# Reading a Binder Interface on RsmA, Replacement by Replacement

The target is the 16S rRNA (adenine(1518)-N(6)/adenine(1519)-N(6))-dimethyltransferase RsmA from Helicobacter, possibly a single domain of it.

Target sequence: MHYKAKKKFGQNFLKDGYFLRQIVQAIPNISSQLIEIGIGLGDLTDELIKIHNLIAYEVDEDLCSLLIKRHSRLLETQKLKLVLCDVLELKDSTGWLHPEPYFLVSNLPYYIATLIVLKLLRDEKCEGFVVMTQKEVAEKFCARVGEKEFCALSVIAQSVGEIEFLFEVPASAFEPAPKVTSAVFRMIKKPNHPRVDQPP

Starting binder, the first template: MEIIFDFSKGSFKDILKEARKIFKKDKDLDYASFEIKIKDNDYILIISKLDKNSINNFVFEITPPPDGKLKKK

Predicted complex (target, then binder):
Amino acid sequence: MHYKAKKKFGQNFLKDGYFLRQIVQAIPNISSQLIEIGIGLGDLTDELIKIHNLIAYEVDEDLCSLLIKRHSRLLETQKLKLVLCDVLELKDSTGWLHPEPYFLVSNLPYYIATLIVLKLLRDEKCEGFVVMTQKEVAEKFCARVGEKEFCALSVIAQSVGEIEFLFEVPASAFEPAPKVTSAVFRMIKKPNHPRVDQPP
Amino acid sequence: MEIIFDFSKGSFKDILKEARKIFKKDKDLDYASFEIKIKDNDYILIISKLDKNSINNFVFEITPPPDGKLKKK
Repeated sequence: MHYKAKKKFGQNFLKDGYFLRQIVQAIPNISSQLIEIGIGLGDLTDELIKIHNLIAYEVDEDLCSLLIKRHSRLLETQKLKLVLCDVLELKDSTGWLHPEPYFLVSNLPYYIATLIVLKLLRDEKCEGFVVMTQKEVAEKFCARVGEKEFCALSVIAQSVGEIEFLFEVPASAFEPAPKVTSAVFRMIKKPNHPRVDQPP
Repeated sequence: MEIIFDFSKGSFKDILKEARKIFKKDKDLDYASFEIKIKDNDYILIISKLDKNSINNFVFEITPPPDGKLKKK
């Protein structure tokens, strides 16, 4: 495979099969649509399509081309739906990624991970997520009252549902290696969580 | 007339460029179709606009060509 990671998209590809499997095992039993943001070289994508039909968002045209060539059969049978899109350009409203209930699983681009998680928390159609971010970001969302990392992000996330820090992922699990340790955390939203505040 | 692109030769960028041209000239179109070849198999690549105002955001679908005939070798 002769693809070079692009700095402008913040690409660090999770390659370690152990951690890929741990991410997939963290997904609860769901009946809703499964969505991935950022397909990378398709390693997580390949595991996700084994358990659910998948909608995958990717901003990089070259990665879309690779996935189309690799998974033409799954695109033909609609088991994989591939969308070339910068998700931040989509309207920030109910049904941001899908008009029906959905669950998100992703290795998020680290420099926009907090923004993406906040959008997921606001979206009533998002039933939950399993995401990988920088460890510091995961700690801020998952911290409990009394912990050093406890902050506004912790309050927002815990008002929406059950949020759980799952495990760390070392930099050595990626190509190229990021500068920091990563972590995976999970949100399972409550059926009657408080609404996120409306825009002015 | 249909344009045939061969994915094995790295023509995906050309397909996207052509799709953008088509959508810019006729904003009422929701999708464009292209004949493509992947590993000696012929397909129709359908490129749909994600929404009516999209110029760079697309949904990709693949279908076998009508009647399943082999294209020219």

Every structure and every binding outcome below is computed by a model; none is measured in the laboratory.

## Helix 1, strand 2 and the loop at position 57

Q: The first mutant combines L16H, Y43L and T63H. In the template, the binder's Leu16, on helix 1, lies against the target's Glu61. Tyr43, on strand 2, rests on the target's Ser72, while Thr63, on strand 3, has no steady partner. How does the mutant compare with the template?

A: It is far less likely to bind, by the model, so the template is unchanged. The prediction does not settle on a trustworthy placement for the mutant, so no new contacts can be read for His16, Leu43 or His63. Polar His is a less natural cover than Leu for the carbon part of Glu61's side chain, which may contribute. The replacements come together, however, and the result cannot be pinned on any one of them.

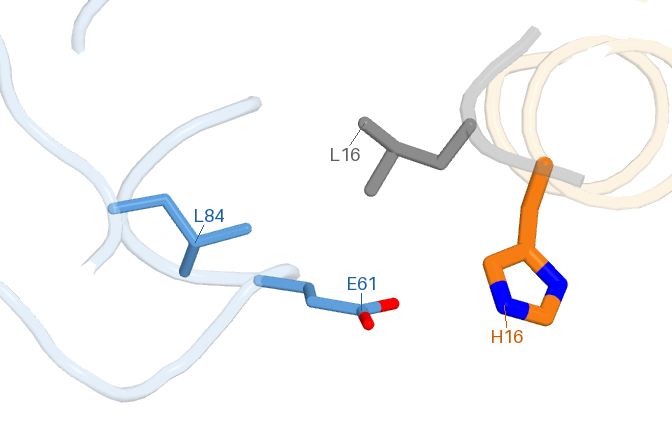
L16H laid onto the template's pose, with the old side chain in gray, the new one in orange and the target's Glu61 and Leu84 in blue. These views use one predicted model apiece and draw its polar contacts as dashes; a bond that most other predictions lack is treated as absent in the text.

Q: The next mutant carries N57M alone. The binder's Asn57 sits in a loop just before strand 3 and touches the target's Cys85, itself in a loop. What does a longer, greasier side chain do here?

A: The replacement is predicted to be strongly deleterious, and the template keeps Asn57. No reliable docked arrangement emerges, so the contacts of Met57 remain unknown. A plausible inference is that this spot suits a small, polar side chain better than a long, hydrophobic one.

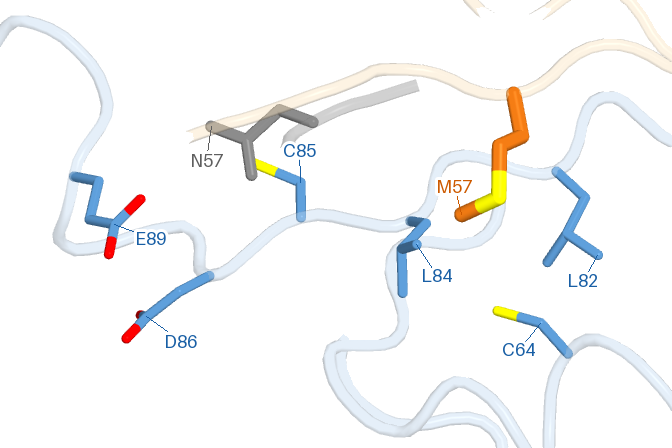
N57M laid onto the template's pose, with the target's Cys64, Leu82, Leu84, Cys85, Asp86 and Glu89.

## Strand 3, from its end to its middle

Q: Now I62Y is tried by itself. The binder's Ile62, toward the end of strand 3, packs against Ser72, Leu75 and Glu76 on the target's helical surface. Can an aromatic ring take over that role?

A: The mutant comes out far behind in the prediction, and Ile62 stays in the template. The model offers no dependable position for Tyr62 against the target. Tyr is larger than Ile and brings a polar hydroxyl, so it may fit poorly where a compact hydrophobic side chain sat.

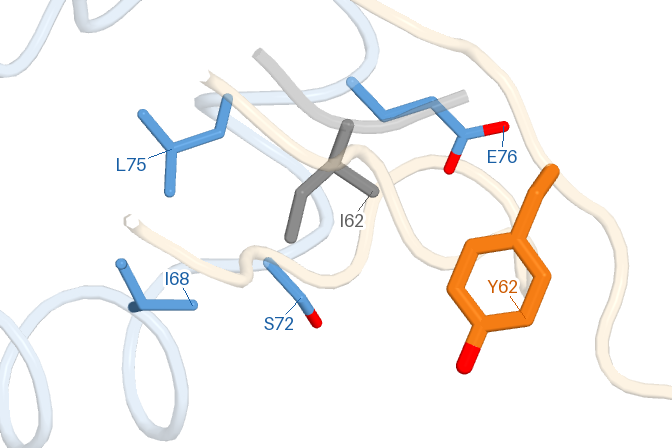
I62Y laid onto the template's pose, with the target's Ile68, Ser72, Leu75 and Glu76.

Q: The same position receives I62N. Ile62 still covers the target's Ser72, Leu75 and Glu76 in the template. Does a smaller, polar side chain serve there?

A: By the model, this mutant is far less likely to bind than the template, which again keeps Ile62. Where Asn62 would sit cannot be said with any confidence. Asn is closer to Ile in size than Tyr is, but its polar amide is a poor substitute for a hydrocarbon side chain beside Leu75. That loss of hydrophobic character is the likely reason.

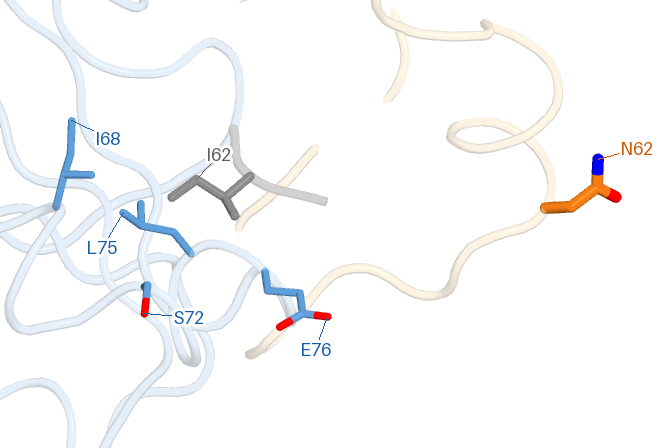
I62N laid onto the template's pose, with the target's Ile68, Ser72, Leu75 and Glu76.

Q: F60H moves to the middle of strand 3. The binder's Phe60 packs on Cys64 and Ile68 from a target helix and on Leu82 and Leu84 from a target strand. Its backbone also hydrogen-bonds with the backbone of Leu82. What happens when one ring replaces another?

A: A strongly deleterious effect is predicted, and the template retains Phe60. The mutant's binding mode is left unresolved, so it is not known which of these contacts survive. His is aromatic too, but far more polar than Phe, and probably pays a price for being buried among Ile68, Leu82 and Leu84.

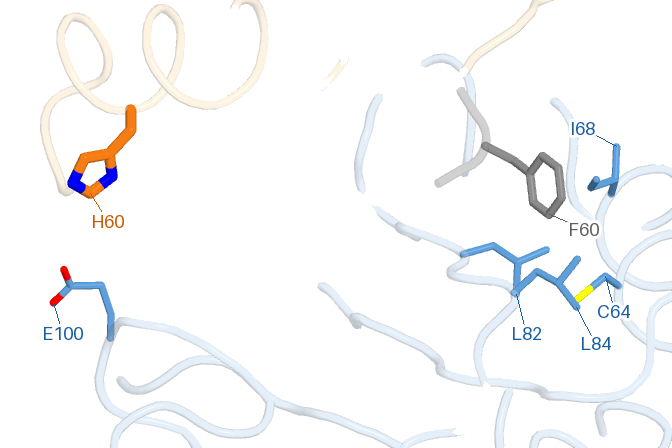
F60H laid onto the template's pose, with the target's Cys64, Ile68, Leu82, Leu84 and Glu100.

Q: A further mutant joins N57F, F60A and I62R. In the template, Asn57 touches the target's Cys85, Phe60 fills the space between Cys64, Ile68, Leu82 and Leu84, and Ile62 lies on Ser72, Leu75 and Glu76. How does the whole set fare?

A: It falls far behind the template in the prediction, and none of the replacements is kept. The model cannot place this mutant credibly, so Phe57, Ala60 and Arg62 have no contacts to report. Shrinking Phe60 to Ala removes much hydrophobic surface, and Arg62 puts a charge where Ile was. Either could plausibly hurt, but the mutant does not separate their effects.

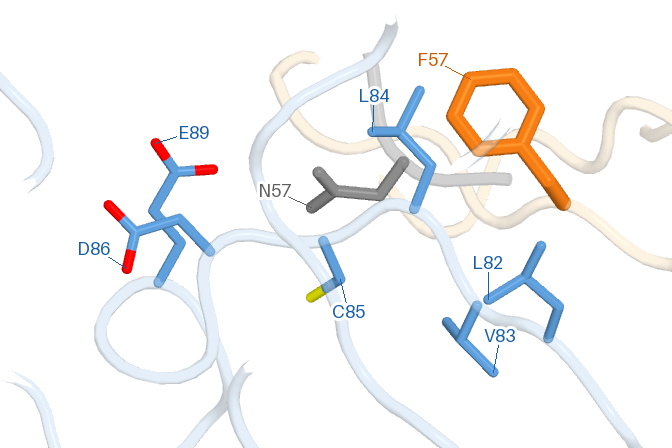
N57F laid onto the template's pose, with the target's Leu82, Val83, Leu84, Cys85, Asp86 and Glu89.

## The N-terminal loop and helix 1

Q: F7M changes the loop ahead of helix 1. The binder's Phe7 packs on the target's Ile68 and Lys69, and its backbone hydrogen-bonds to Lys69. Is a flexible, unbranched side chain a fair exchange for the ring?

A: The mutant is more likely to bind, by the model, and becomes the new template, carrying Met7 forward. Met7 still packs on Ile68 and Lys69, although the backbone hydrogen bond to Lys69 is no longer seen. Met is hydrophobic and flexible, which suits Ile68 and the carbon chain of Lys69. The listed contacts alone do not explain why it should surpass Phe.

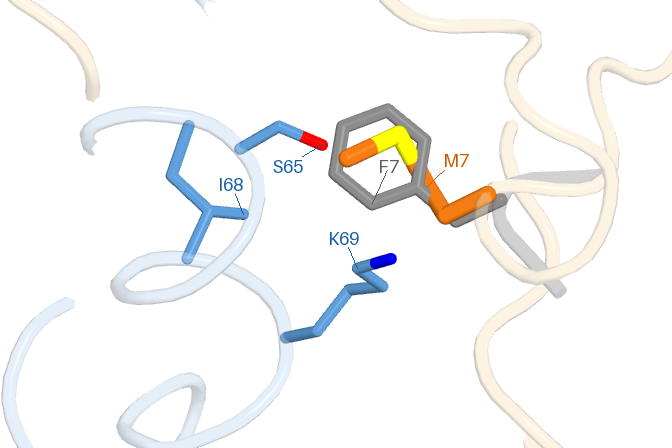
F7M, with the target's Ser65, Ile68 and Lys69.

Q: With Met7 in place, a mutant combines F12A, K13R and F58L. On helix 1, the binder's Phe12 packs on the target's Cys64, Ser65 and Ile68, while Lys13 only grazes Glu61. Phe58, on strand 3, pairs with Leu84 through backbone hydrogen bonding. What is the net effect?

A: The set is predicted to be strongly deleterious, and the template does not change. Ala12 keeps only Ser65, losing Cys64 and Ile68. Arg13 gains a salt bridge with Asp62, and Leu58 preserves the backbone pairing with Leu84. Elsewhere, the binder's Ile38 lets go of Lys69. The lost hydrophobic cover at position 12 is a reasonable suspect, one that a new salt bridge does not offset, but the mutant does not isolate it.

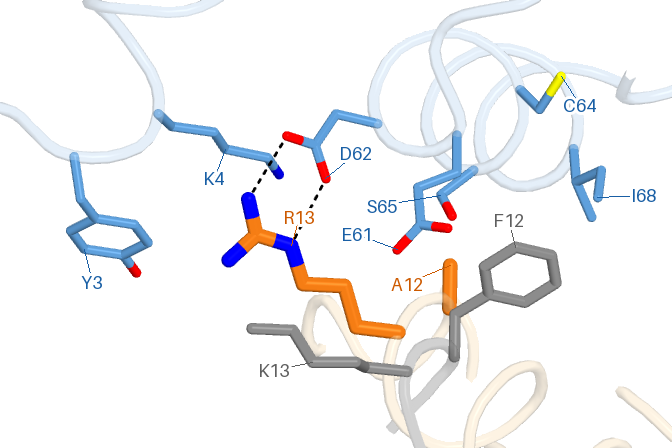
F12A and K13R, with the target's Tyr3, Lys4, Glu61, Asp62, Cys64, Ser65 and Ile68.

Q: M7Y returns an aromatic ring to the N-terminal loop, this time with a hydroxyl. The template's Met7 packs on the target's Ile68 and Lys69. Does Tyr hold the same ground?

A: It comes out behind in the prediction, and Met7 stays. Tyr7 has no lasting contact with the target, so the packing on Ile68 and Lys69 is gone. Since Phe7 made those contacts in the starting binder, a ring is not excluded in itself. Tyr's added polarity may be what counts against it.

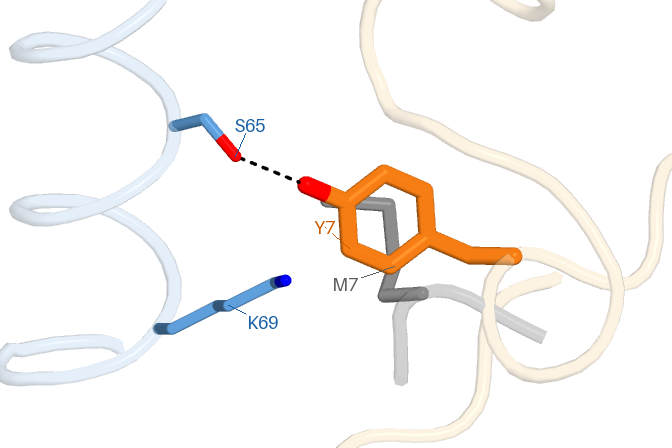
M7Y, with the template laid onto the new pose and the target's Ser65 and Lys69.

## The 57 loop again, and the binder's strands

Q: N57M is examined once more, now in a template that has Met7. Asn57 still touches the target's Cys85. Does the changed background alter the answer?

A: It does not: the mutant is far less likely to bind, by the model, and Asn57 remains. Once again the prediction yields no pose worth interpreting for Met57. The same inference holds, that a long hydrophobic side chain is ill suited to this loop.

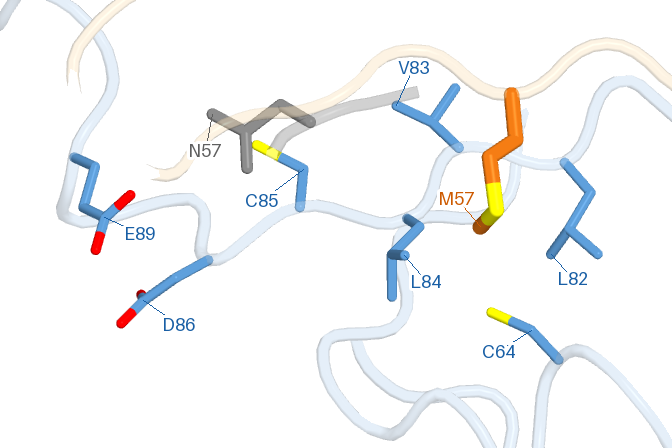
N57M laid onto the Met7 template's pose, with the target's Cys64, Leu82, Val83, Leu84, Cys85, Asp86 and Glu89.

Q: Another mutant brings together I38R, Y43A and F60I. The binder's Ile38, on strand 1, packs on the target's Lys69. Tyr43 has only slight contact with Ser72 and Glu76, and Phe60 holds its place among Cys64, Ile68, Leu82 and Leu84. What does the combination do?

A: It lands far behind the template in the prediction, and nothing is carried forward. The interface is not predicted clearly enough to assign contacts to Arg38, Ala43 or Ile60. Arg38 would bring a positive charge toward the positively charged Lys69, a likely source of repulsion. Its share of the loss cannot be separated from that of the other replacements.

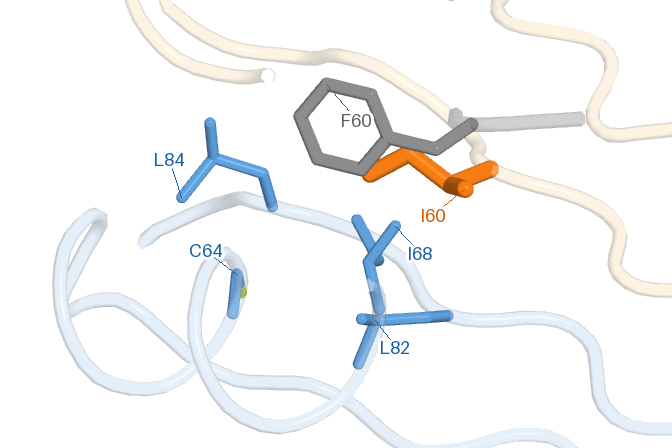
F60I, with the target's Cys64, Ile68, Leu82 and Leu84.

Q: L29K, N41E and Y43K are introduced together. The binder's Leu29, in a loop, and Asn41, on strand 2, have no steady target contact. Tyr43, also on strand 2, meets Ser72 and Glu76 only lightly. What follows from adding these charges?

A: The set is predicted to be beneficial, and the template now carries Lys29, Glu41 and Lys43 as well as Met7. Lys43 forms a salt bridge with the target's Glu76, while Lys29 and Glu41 still have no steady contact. Ile38 shifts its packing from Lys69 to Ser72. The pairing of opposite charges at position 43 is the clearest candidate for the gain, though the replacements are not tested apart.

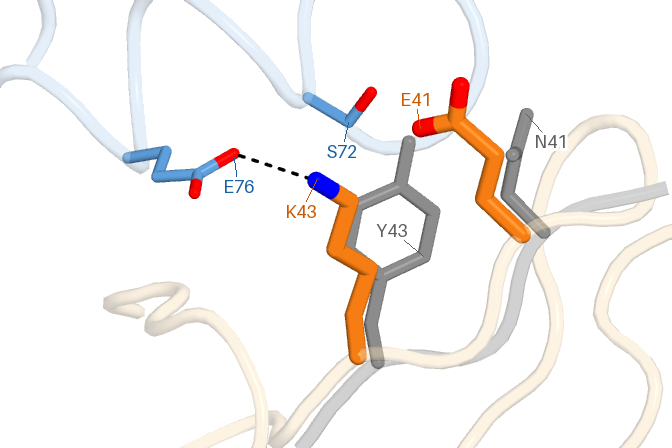
Y43K and N41E, with the target's Ser72 and Glu76.

## Position 57 and the core of strand 3

Q: N57M is placed in this newer template, where Asn57 continues to touch the target's Cys85. Does the loop accept Met now?

A: The replacement is again predicted to be strongly deleterious, and the template keeps Asn57. As before, Met57 cannot be located with confidence. Its size and hydrophobic character remain the likely problem, and the altered residues elsewhere do not rescue it.

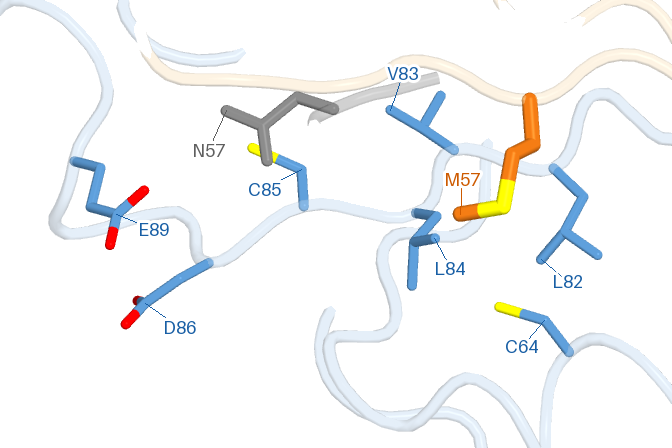
N57M laid onto the newer template's pose, with the target's Cys64, Leu82, Val83, Leu84, Cys85, Asp86 and Glu89.

Q: F60L tests the middle of strand 3 on its own. Phe60 packs on the target's Cys64, Ile68, Leu82 and Leu84 and shares backbone hydrogen bonding with Leu82. Is an aromatic ring required?

A: The replacement is predicted to be neutral, and the template stays as it is, with Phe60. Leu60 keeps Cys64, Leu82, Leu84 and the backbone pairing, but loses Ile68. Around it, Leu16 gains Leu84, and Asn57's side chain hydrogen-bonds to the backbone of Asp86 and to Glu89. Val59 loses Val83, and Ile62 loses Ser72. Leu is hydrophobic like Phe, and these gains and losses may roughly cancel.

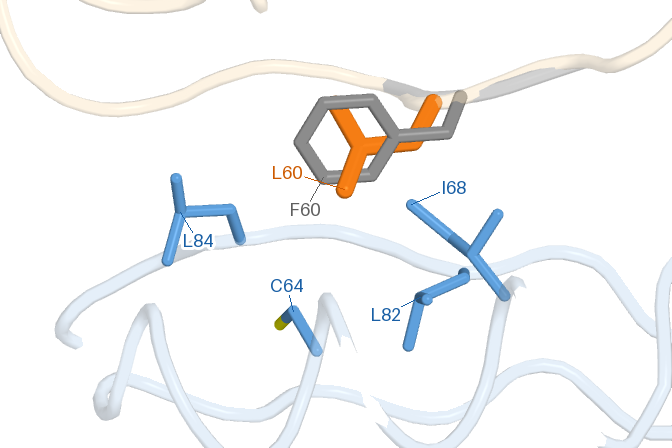
F60L, with the target's Cys64, Ile68, Leu82 and Leu84.

Q: A mutant unites K13R, V59E and F60L. The template's Lys13 barely reaches the target's Asp62, Val59 packs on Lys81 and Val83, and Phe60 sits among Cys64, Ile68, Leu82 and Leu84. Do added charges tip the balance?

A: The model sees no real difference from the template, which is retained. Arg13 forms a salt bridge with Asp62, and Glu59 forms one with Lys81 while giving up Val83. Leu60 again loses Ile68 but keeps its other contacts. Leu16 gains Leu84, Asn57 gains its hydrogen bonds to Asp86 and Glu89, and Ile62 loses Ser72. The new charge pairs are chemically sensible, yet they bring no predicted advantage here.

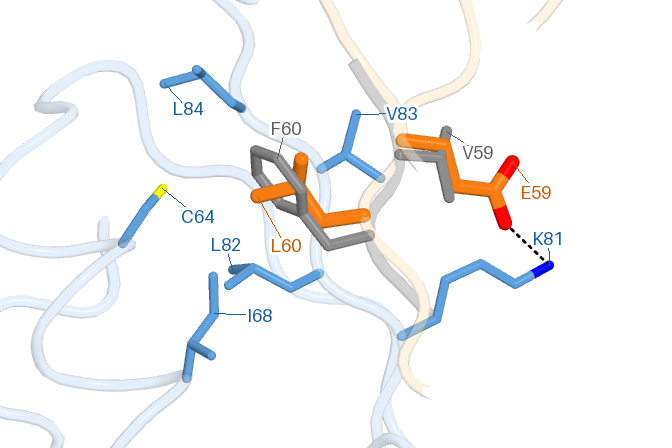
F60L and V59E, with the target's Cys64, Ile68, Lys81, Leu82, Val83 and Leu84.

The overall best is therefore the template carrying F7M, L29K, N41E and Y43K, which is predicted to bind better than the starting binder.

Best binder sequence: MEIIFDMSKGSFKDILKEARKIFKKDKDKDYASFEIKIKDEDKILIISKLDKNSINNFVFEITPPPDGKLKKK

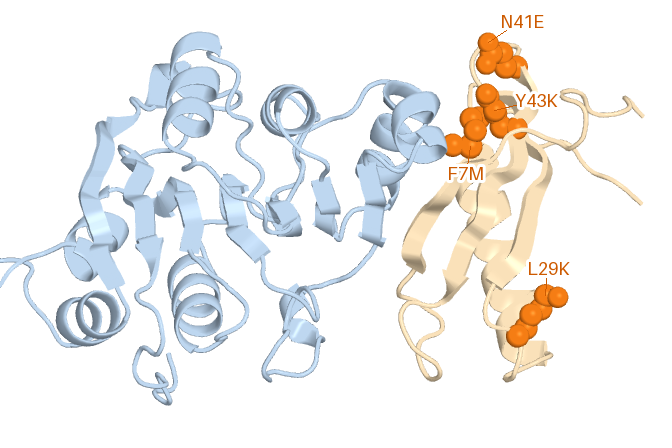
The whole complex, with the target in pale blue, the binder in pale orange and the side chains that differ from the start as orange spheres.

## What this target wants from a binder

The predictions favor a hydrophobic center on strand 3. Position 60 needs a large hydrophobic side chain facing the target's Cys64, Ile68, Leu82 and Leu84: Phe and Leu score alike, while His is strongly disfavored. Ala and Ile appear there only in failing combinations, so their own effects are open. Position 62 favors Ile over both Tyr and Asn against Ser72, Leu75 and Glu76.

Phe12 appears to support this center from helix 1, though its loss is tested only alongside other changes. In the N-terminal loop, Met7 is favored over Phe and over Tyr beside Ile68 and Lys69. At position 57, the predictions favor keeping Asn near Cys85 and avoiding Met, which fails in every background tried.

Charge seems most useful at the rim. Lys43 facing Glu76 accompanies a predicted gain, shared with the replacements at 29 and 41. Arg13 facing Asp62 and Glu59 facing Lys81 are tolerated together with Leu60, without added benefit. The salt bridge between the binder's Arg20 and the target's Glu61 is present throughout the best design but is never tested directly. Overall, the predictions favor preserving the hydrophobic center and matching opposite charges around it, without assuming that each new salt bridge improves binding.